The target is an HTH LytTR-type domain-containing protein: MRTVLKATCGKHSKEISVSQITHFVAEDKYVIAYYPDGVLVLNETLKALEAELADEFIRAHRKALVRRSLISMFKTRPDDSQAGEVLLLGTENWIPVSRSHSAQIKSAMGA

The starting binder is a nanobody, numbered sequentially along its chain: EVQLVESGGGVVQPGGSLRLSCAASGFTFSDYSMHWVRQAPGKGPEWVSSISFNGNATLYADSVKGRFTISRDNSKNTLYLQMNSLRPEDTALYYCARTESSSKPRFGGWLSFKYSSQGTLVTVSS

The predicted pose of the binder on its target:
């Protein structure tokens, strides 16, 4: 299991430890790894990252993989009680949760 | 109005320790994540550490992990940074910060700090 992500950021390669990554987001054909000071653009899939990093990250949406330890709240959407949002690291980092992933997010917060 | 006031900076030798405090007022402190950011002479701002609103989750920059500890006391509206094993490269002006609230969930973007202060200077030199 890797502890460092290496990727291209513009014209240069960049390394960031996995411990700084808050979440991953699928964009077009790439995956964006977010950390507080920036992003990495990865040529990997969310499915592959989810499988490798399952101890630390959980799938919230078909487009989003979030760090388990940073999930502090889940709330349902007003227009769909089976879809929701999770709060990562404070009130300002709400991530959408799809209907198919809500149960596993709720279960992970109960643990 | 939102106010953040840092204290605890000073001059210390390499290997020494300092504890920074940030007193918060003008908002419901326990509703927000809080952050430490530093700016060394001649360099841009560098994120140092973050802590969730209830204190249960923390993050650290690789450069400080294992040496710095972020904490908060919501009953006192105060954020802390315990800095151990200080190095000359830790010399910087240290700010506490709060991010702007978002009205909509989004997949990315959380790096915009809206509220910060004058900072407290930490100098590490022999």
């Amino acid at each position: 299991m890797r502890t460092v992500l290496k990727a291209t950021c513009g014209k240069h390669s960049k390394e960031i430890s996995v411990s700084q990554i808050t979440h991953f987001v699928a964009e077009d054909k790439y995956v964006i790894a977010y950390y507080p000071d920036g992003v990495l653009v990865l040529n990997e899939t969310l499915k592959a990252l989810e499988a490798e990093l399952a101890d630390e990250f959980i799938r919230a949406h078909r487009k989003a993989l979030v760090r388990r330890s940073l999930i502090s709240m889940f709330k349902t959407r007003p227009d769909d009680s089976q879809a929701g949002e999770v709060l990562l690291l404070g009130t300002e980092n709400w991530i959408p949760v799809s209907r198919s992933h809500s149960a596993q997010i709720k279960s992970a917060m109960g643990a | 109005e939102v106010q953040l006031v840092e204290s605890g900076g000073g001059v210390v030798q390499p290997g020494g320790s300092l504890r920074l405090s940030c007193a918060a007022s003008g908002f419901t402190f326990s509703d927000y994540s809080m952050h430490w950011v530093r700016q060394a002479p001649g360099k841009g701002p560098e994120w140092v550490s973050s802590i969730s609103f209830n204190g249960n989750a923390t993050l650290y920059a690789d450069s400080v992990k294992g040496r710095f500890t972020i904490s908060r006391d919501n009953s006192k509206n105060t954020l802390y940074l315990q800095m151990n094993s200080l190095r000359p490269e830790d010399t910087a002006l240290y700010y506490c910060a709060r991010t702007e609230s978002s009205s909509k969930p989004r997949f990315g973007g959380w790096l915009s700090f809206k509220y910060s202060s004058q900072g407290t200077l930490v100098t590490v030199s022999s």

All structures and binding outcomes here are computed predictions, and none comes from an experiment.

The first mutant carries L59Y, at a binder leucine that rests against the target's helix residue L70 and loop residue L89. Predicted binding is far weaker, so the starting design remains the template. No reliable bound structure emerges, but tyrosine may be too bulky for this spot as the binder currently sits.

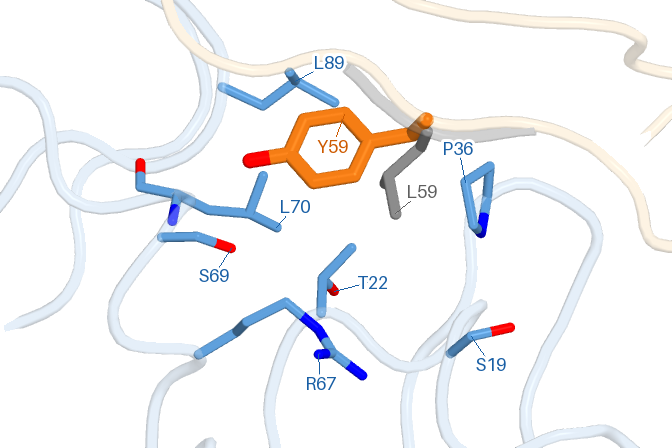
L59Y is overlaid on the template's pose, with the old side chain in gray, the new one in orange and target residues, including L70 and L89, in blue. In every panel, a dashed line is a polar contact in that particular model; the text goes by what most predictions agree on, which may be fewer bonds.

S52F replaces a small binder serine that also lies against target L89. Predicted affinity drops sharply. The mutant has no convincing placement on the target, perhaps because a phenyl ring needs much more room than serine.

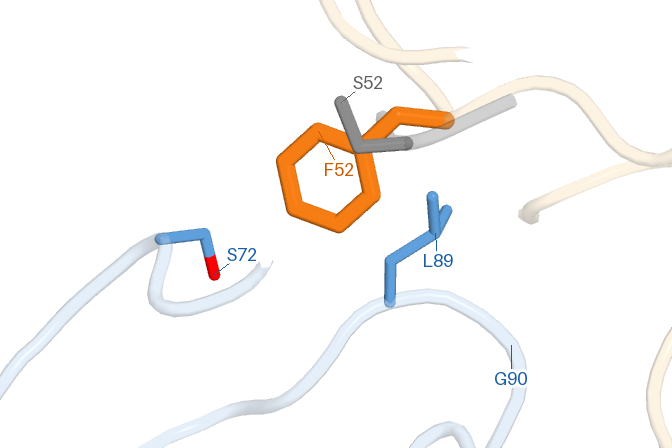
S52F is shown with target S72, L89 and G90.

Binder S33 hydrogen-bonds to E92 in a target loop, and S33E makes it a glutamate. Predicted binding is much weaker. The new contacts are uncertain, though a longer, negatively charged side chain could both crowd the loop and repel E92.

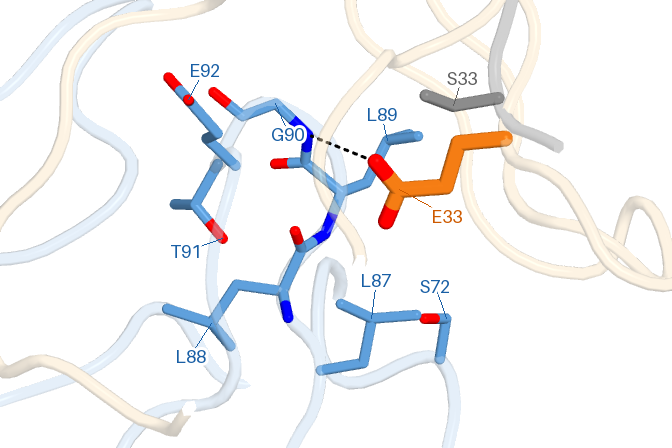
S33E appears beside the target stretch from L87 to E92.

T99F changes a binder threonine that both touches and hydrogen-bonds to the same glutamate. Predicted affinity is about the same, and the template keeps T99. The ring still meets target E92 without the hydrogen bond, while binder D62 gains one to target S19, possibly offsetting the loss.

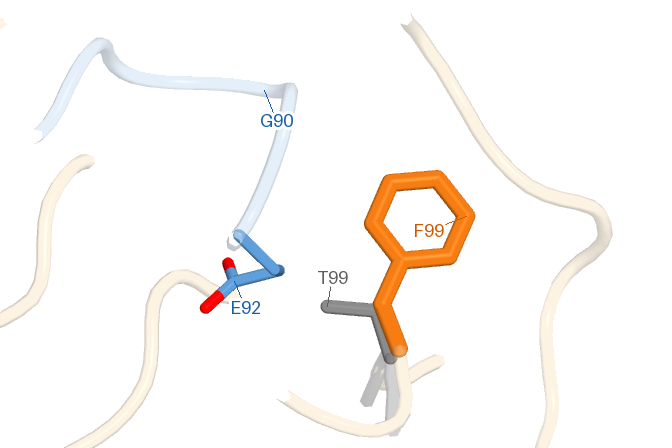
T99F is drawn with target G90 and E92.

With L59F, phenylalanine replaces the binder leucine beside target L70 and L89. Predicted affinity decreases steeply. There is no dependable complex to inspect, but as with tyrosine, this template may be unable to accommodate a ring here.

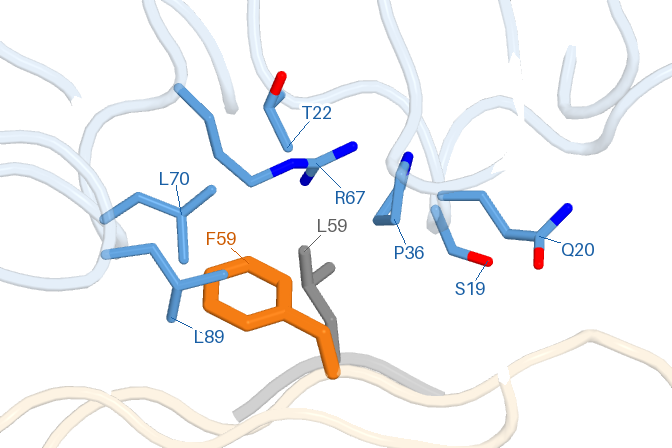
L59F is overlaid on the template's pose near target P36, L70 and L89.

A57H puts histidine in place of a binder alanine whose methyl group touches target L70. The result is far weaker predicted binding. The binder's position becomes uncertain, and a large polar ring is plausibly a poor neighbor for leucine.

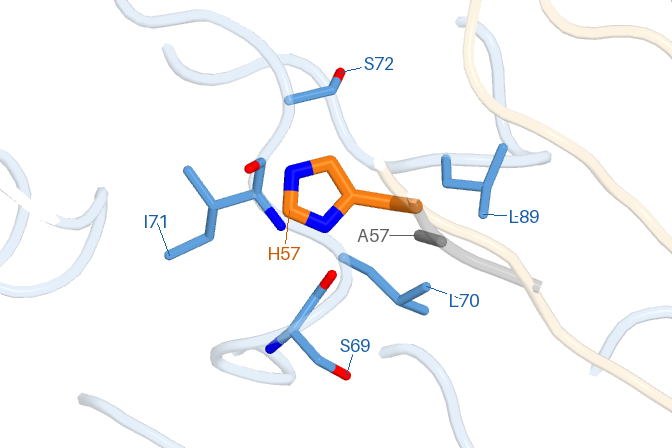
A57H is shown with target L70, S72 and L89.

A57N offers target L70 an asparagine in place of that same alanine. Predicted affinity falls a long way, with no trustworthy bound arrangement. An amide needs hydrogen-bond partners, which a leucine side chain cannot supply, so burying it here is probably costly.

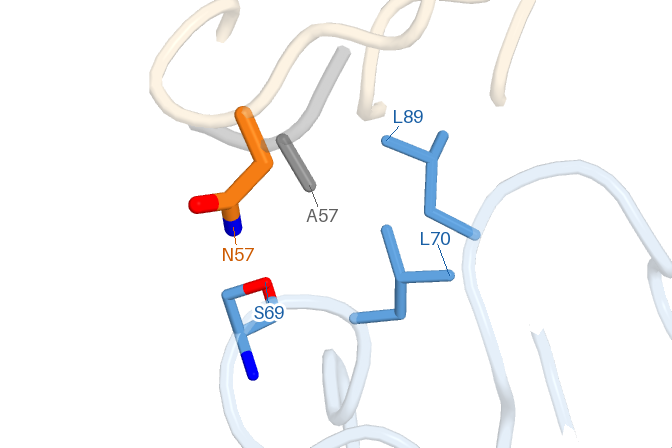
A57N appears with target S69, L70 and L89.

L59N swaps the binder leucine on target L70 and L89 for a polar residue of similar size. Predicted binding weakens greatly. No clear pose results, but the similar size suggests that the loss of hydrophobic character is to blame.

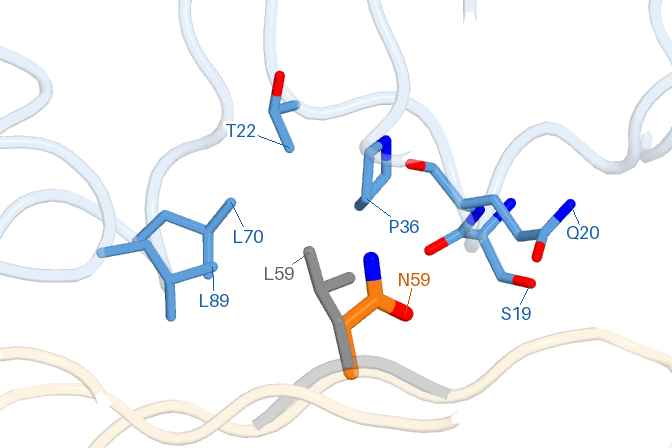
L59N is overlaid on the template's pose near target T22, L70 and L89.

L59D turns the same leucine, with its contacts to target L70 and L89, into aspartate. Predicted affinity is far lower, and the binder cannot be placed reliably. Stripping water from a charged group against a hydrophobic surface is a likely penalty.

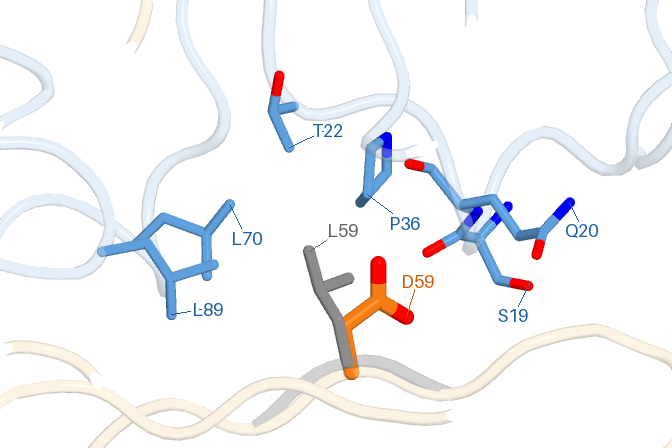
L59D is overlaid on the template's pose near target Q20, L70 and L89.

W110H alters a binder tryptophan that lies against target T22, Y35 and P36. Predicted binding is stronger, and this mutant becomes the template. Histidine touches target P36 and G38, and neighboring binder L111 gains a backbone-to-backbone hydrogen bond with P36. Binder R106 adds a backbone hydrogen bond to target N93 and binder L59 reaches target Q20, while binder S33 loses its bond to E92. The smaller ring may let the binder settle differently around P36.

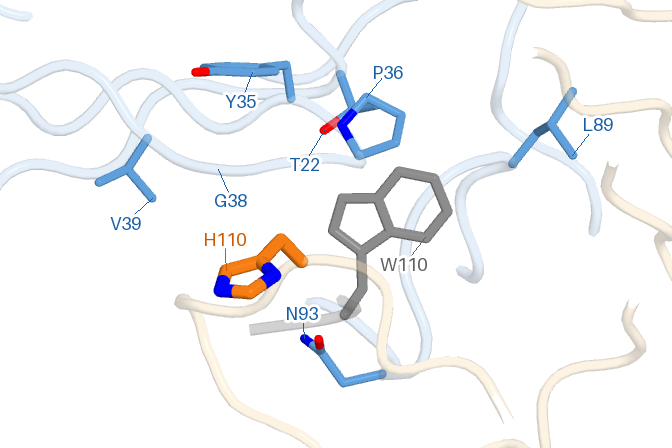
W110H is drawn with target T22, Y35, P36 and G38.

On the new template, binder L59 touches target Q20, P36 and L70, and the next change is L59D. Predicted affinity again decreases heavily. No credible complex forms, consistent with a charge still being unwelcome on this patch.

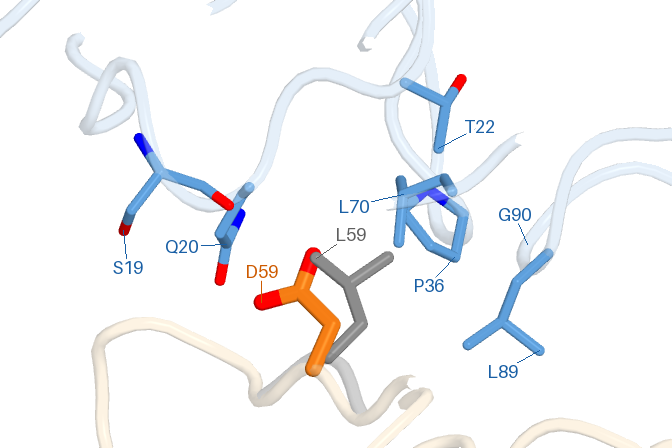
L59D is overlaid on the template's pose near target Q20, P36 and L70.

S33V changes a binder serine that now only grazes target L89. Predicted binding is much weaker. Valine merely brushes target S72, L87 and L89. Binder D62 loses hydrogen bonds to target S17 and Q20, and binder S102 loses its backbone bond to target E92, although binder S103 and L111 gain contacts with E92. The extra bulk may shift the binder enough to disturb distant bonds.

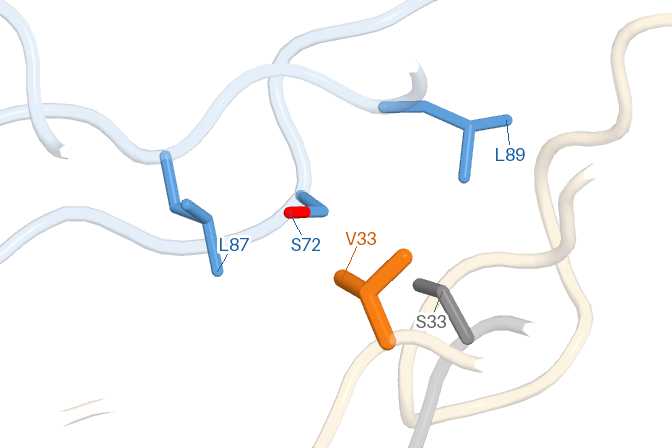
S33V is shown with target S72, L87 and L89.

F107L shrinks a binder phenylalanine that nestles among target V25, H61, K63, A64 and P96, with its backbone hydrogen-bonded to H23. Predicted affinity hardly moves, and F107 stays. Leucine keeps the backbone bond and the contacts with V25, H61 and P96, which may be the essential ones. Elsewhere, binder L59 and P105 lose touch with target Q20 and P96, respectively.

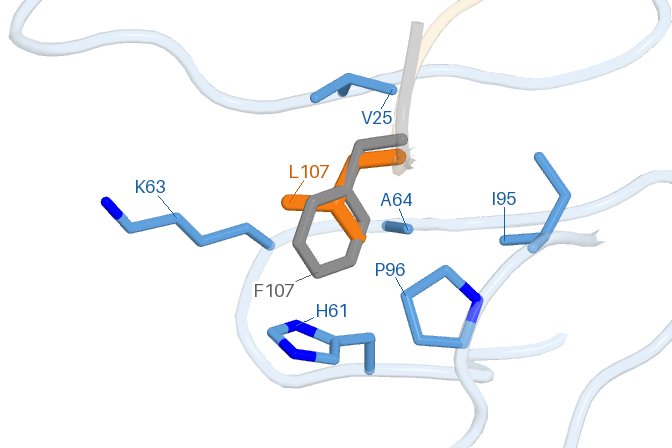
F107L appears among target V25, H61, K63, A64 and P96.

L59F is now made alongside H110, replacing the binder leucine that meets target Q20, P36 and L70. Predicted affinity increases, and F59 joins the template. The ring keeps those partners and adds target T22 and L89. Hydrogen bonds rearrange too: the backbone of binder Y60 gains one to target Q20, and binder D62 gains bonds to target S19 and Q20. Those from binder D62, K65 and S102 to target S17, S19 and E92, respectively, are lost.

The same change was very damaging on the starting design, and the two backgrounds differ only by W110H. Since the tryptophan also touched target T22 and P36, removing it may free room for the ring.

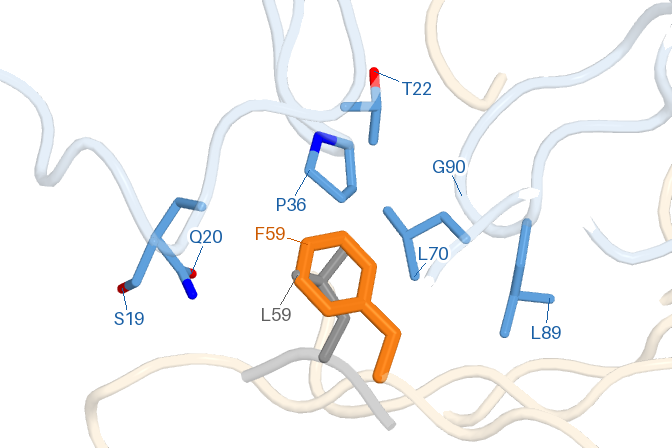
L59F is drawn with target Q20, T22, P36, L70 and L89.

S101I changes a binder serine with no consistent target contact. Predicted binding is essentially unchanged, so the template stands. Isoleucine only skims target E92 and W94, probably burying too little surface to matter.

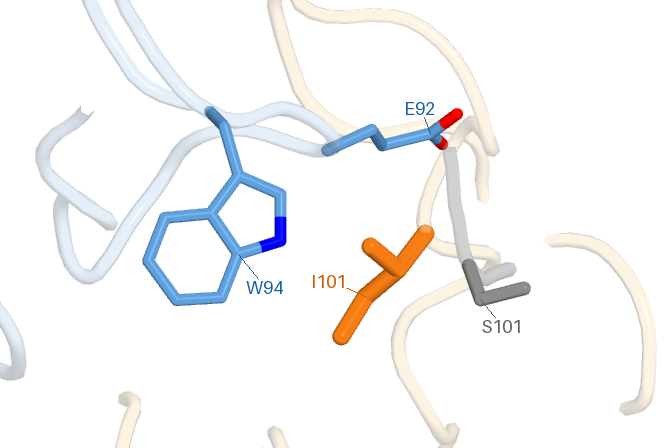
S101I is shown with target E92 and W94.

F113N replaces a binder phenylalanine that makes only glancing contact with target D37. A large decrease in predicted affinity follows, with no well-defined complex. That light contact does not explain the result; the ring might instead support the binder's own long binding loop.

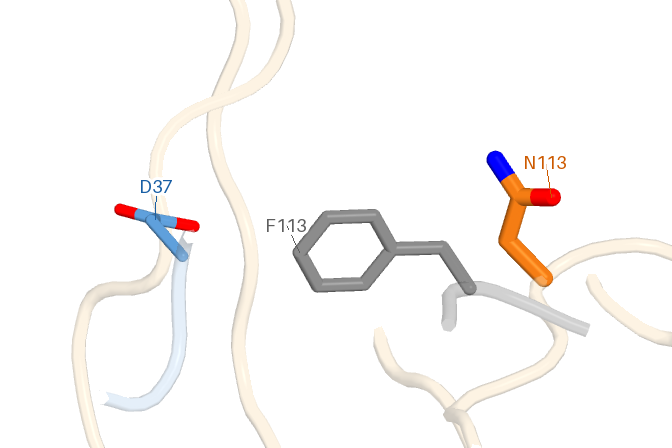
F113N is overlaid on the template's pose beside target D37.

A57V enlarges a binder alanine that, in this template, just brushes target S69 and L89. Predicted binding strengthens, and the change is kept. Valine sits against target L70, S72 and L89, apparently filling space with a compact nonpolar group. Histidine and asparagine were tried on the starting design, so the comparison with them is indirect.

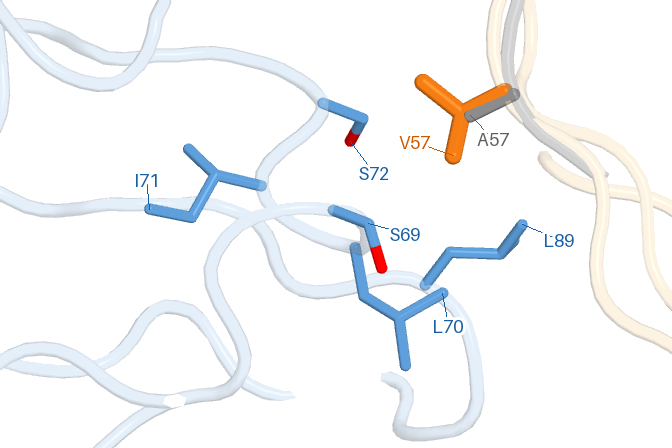
A57V appears with target S69, L70, S72 and L89.

With V57 in place, S101I is repeated at the binder serine, which still lacks a regular partner on the target. Predicted affinity stays level, and serine is retained. Isoleucine now rests on target L87, and binder S102 and S112 gain hydrogen bonds to target E92, but binder V57 loses contact with target S72. The added contacts seem to bring no net benefit.

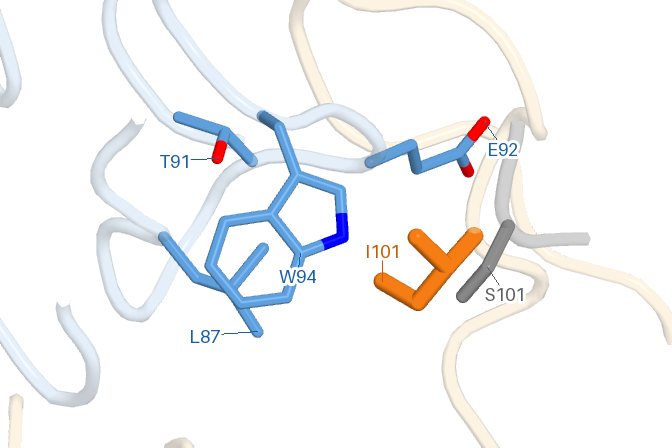
S101I is drawn with target L87, T91, E92 and W94.

The best design combines W110H, L59F and A57V, with a confidently modelled interface and far stronger predicted binding than the start: EVQLVESGGGVVQPGGSLRLSCAASGFTFSDYSMHWVRQAPGKGPEWVSSISFNGNVTFYADSVKGRFTISRDNSKNTLYLQMNSLRPEDTALYYCARTESSSKPRFGGHLSFKYSSQGTLVTVSS

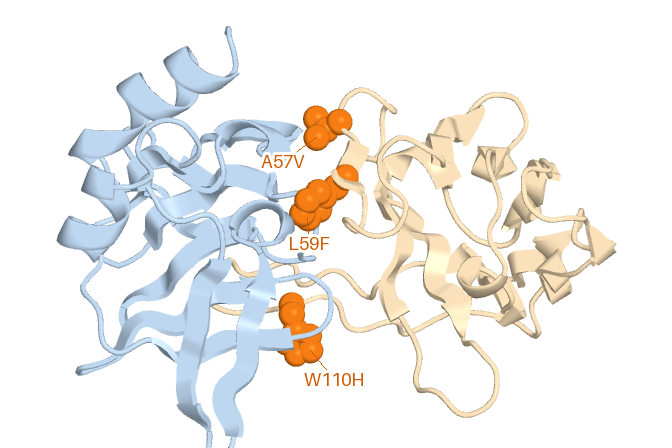
The final complex shows the target in pale blue, the binder in pale orange, and the side chains from A57V, L59F and W110H as orange spheres.

Against this target, the predictions favor nonpolar side chains over target L70 and L89: a compact valine at binder position 57 and phenylalanine at 59. That ring is favored with histidine at binder 110, but not with tryptophan there.

Around this patch, binder W47 and L111 lie against target P36, and binder P105 rests on target E85, W94 and P96. Binder position 107 takes phenylalanine or leucine about equally well against target V25, H61 and P96. Polar contacts complete the modelled interface, with binder D62 hydrogen-bonding to target S17, S19 and Q20, and the backbones of binder R106 and L111 pairing with target W94 and P36.

In the binder, the predictions also favor keeping small serines at 33 and 52 and phenylalanine at 113. They argue against asparagine or aspartate at 59 and histidine or asparagine at 57, and show no clear gain from the larger hydrophobic residues tried at 99 and 101.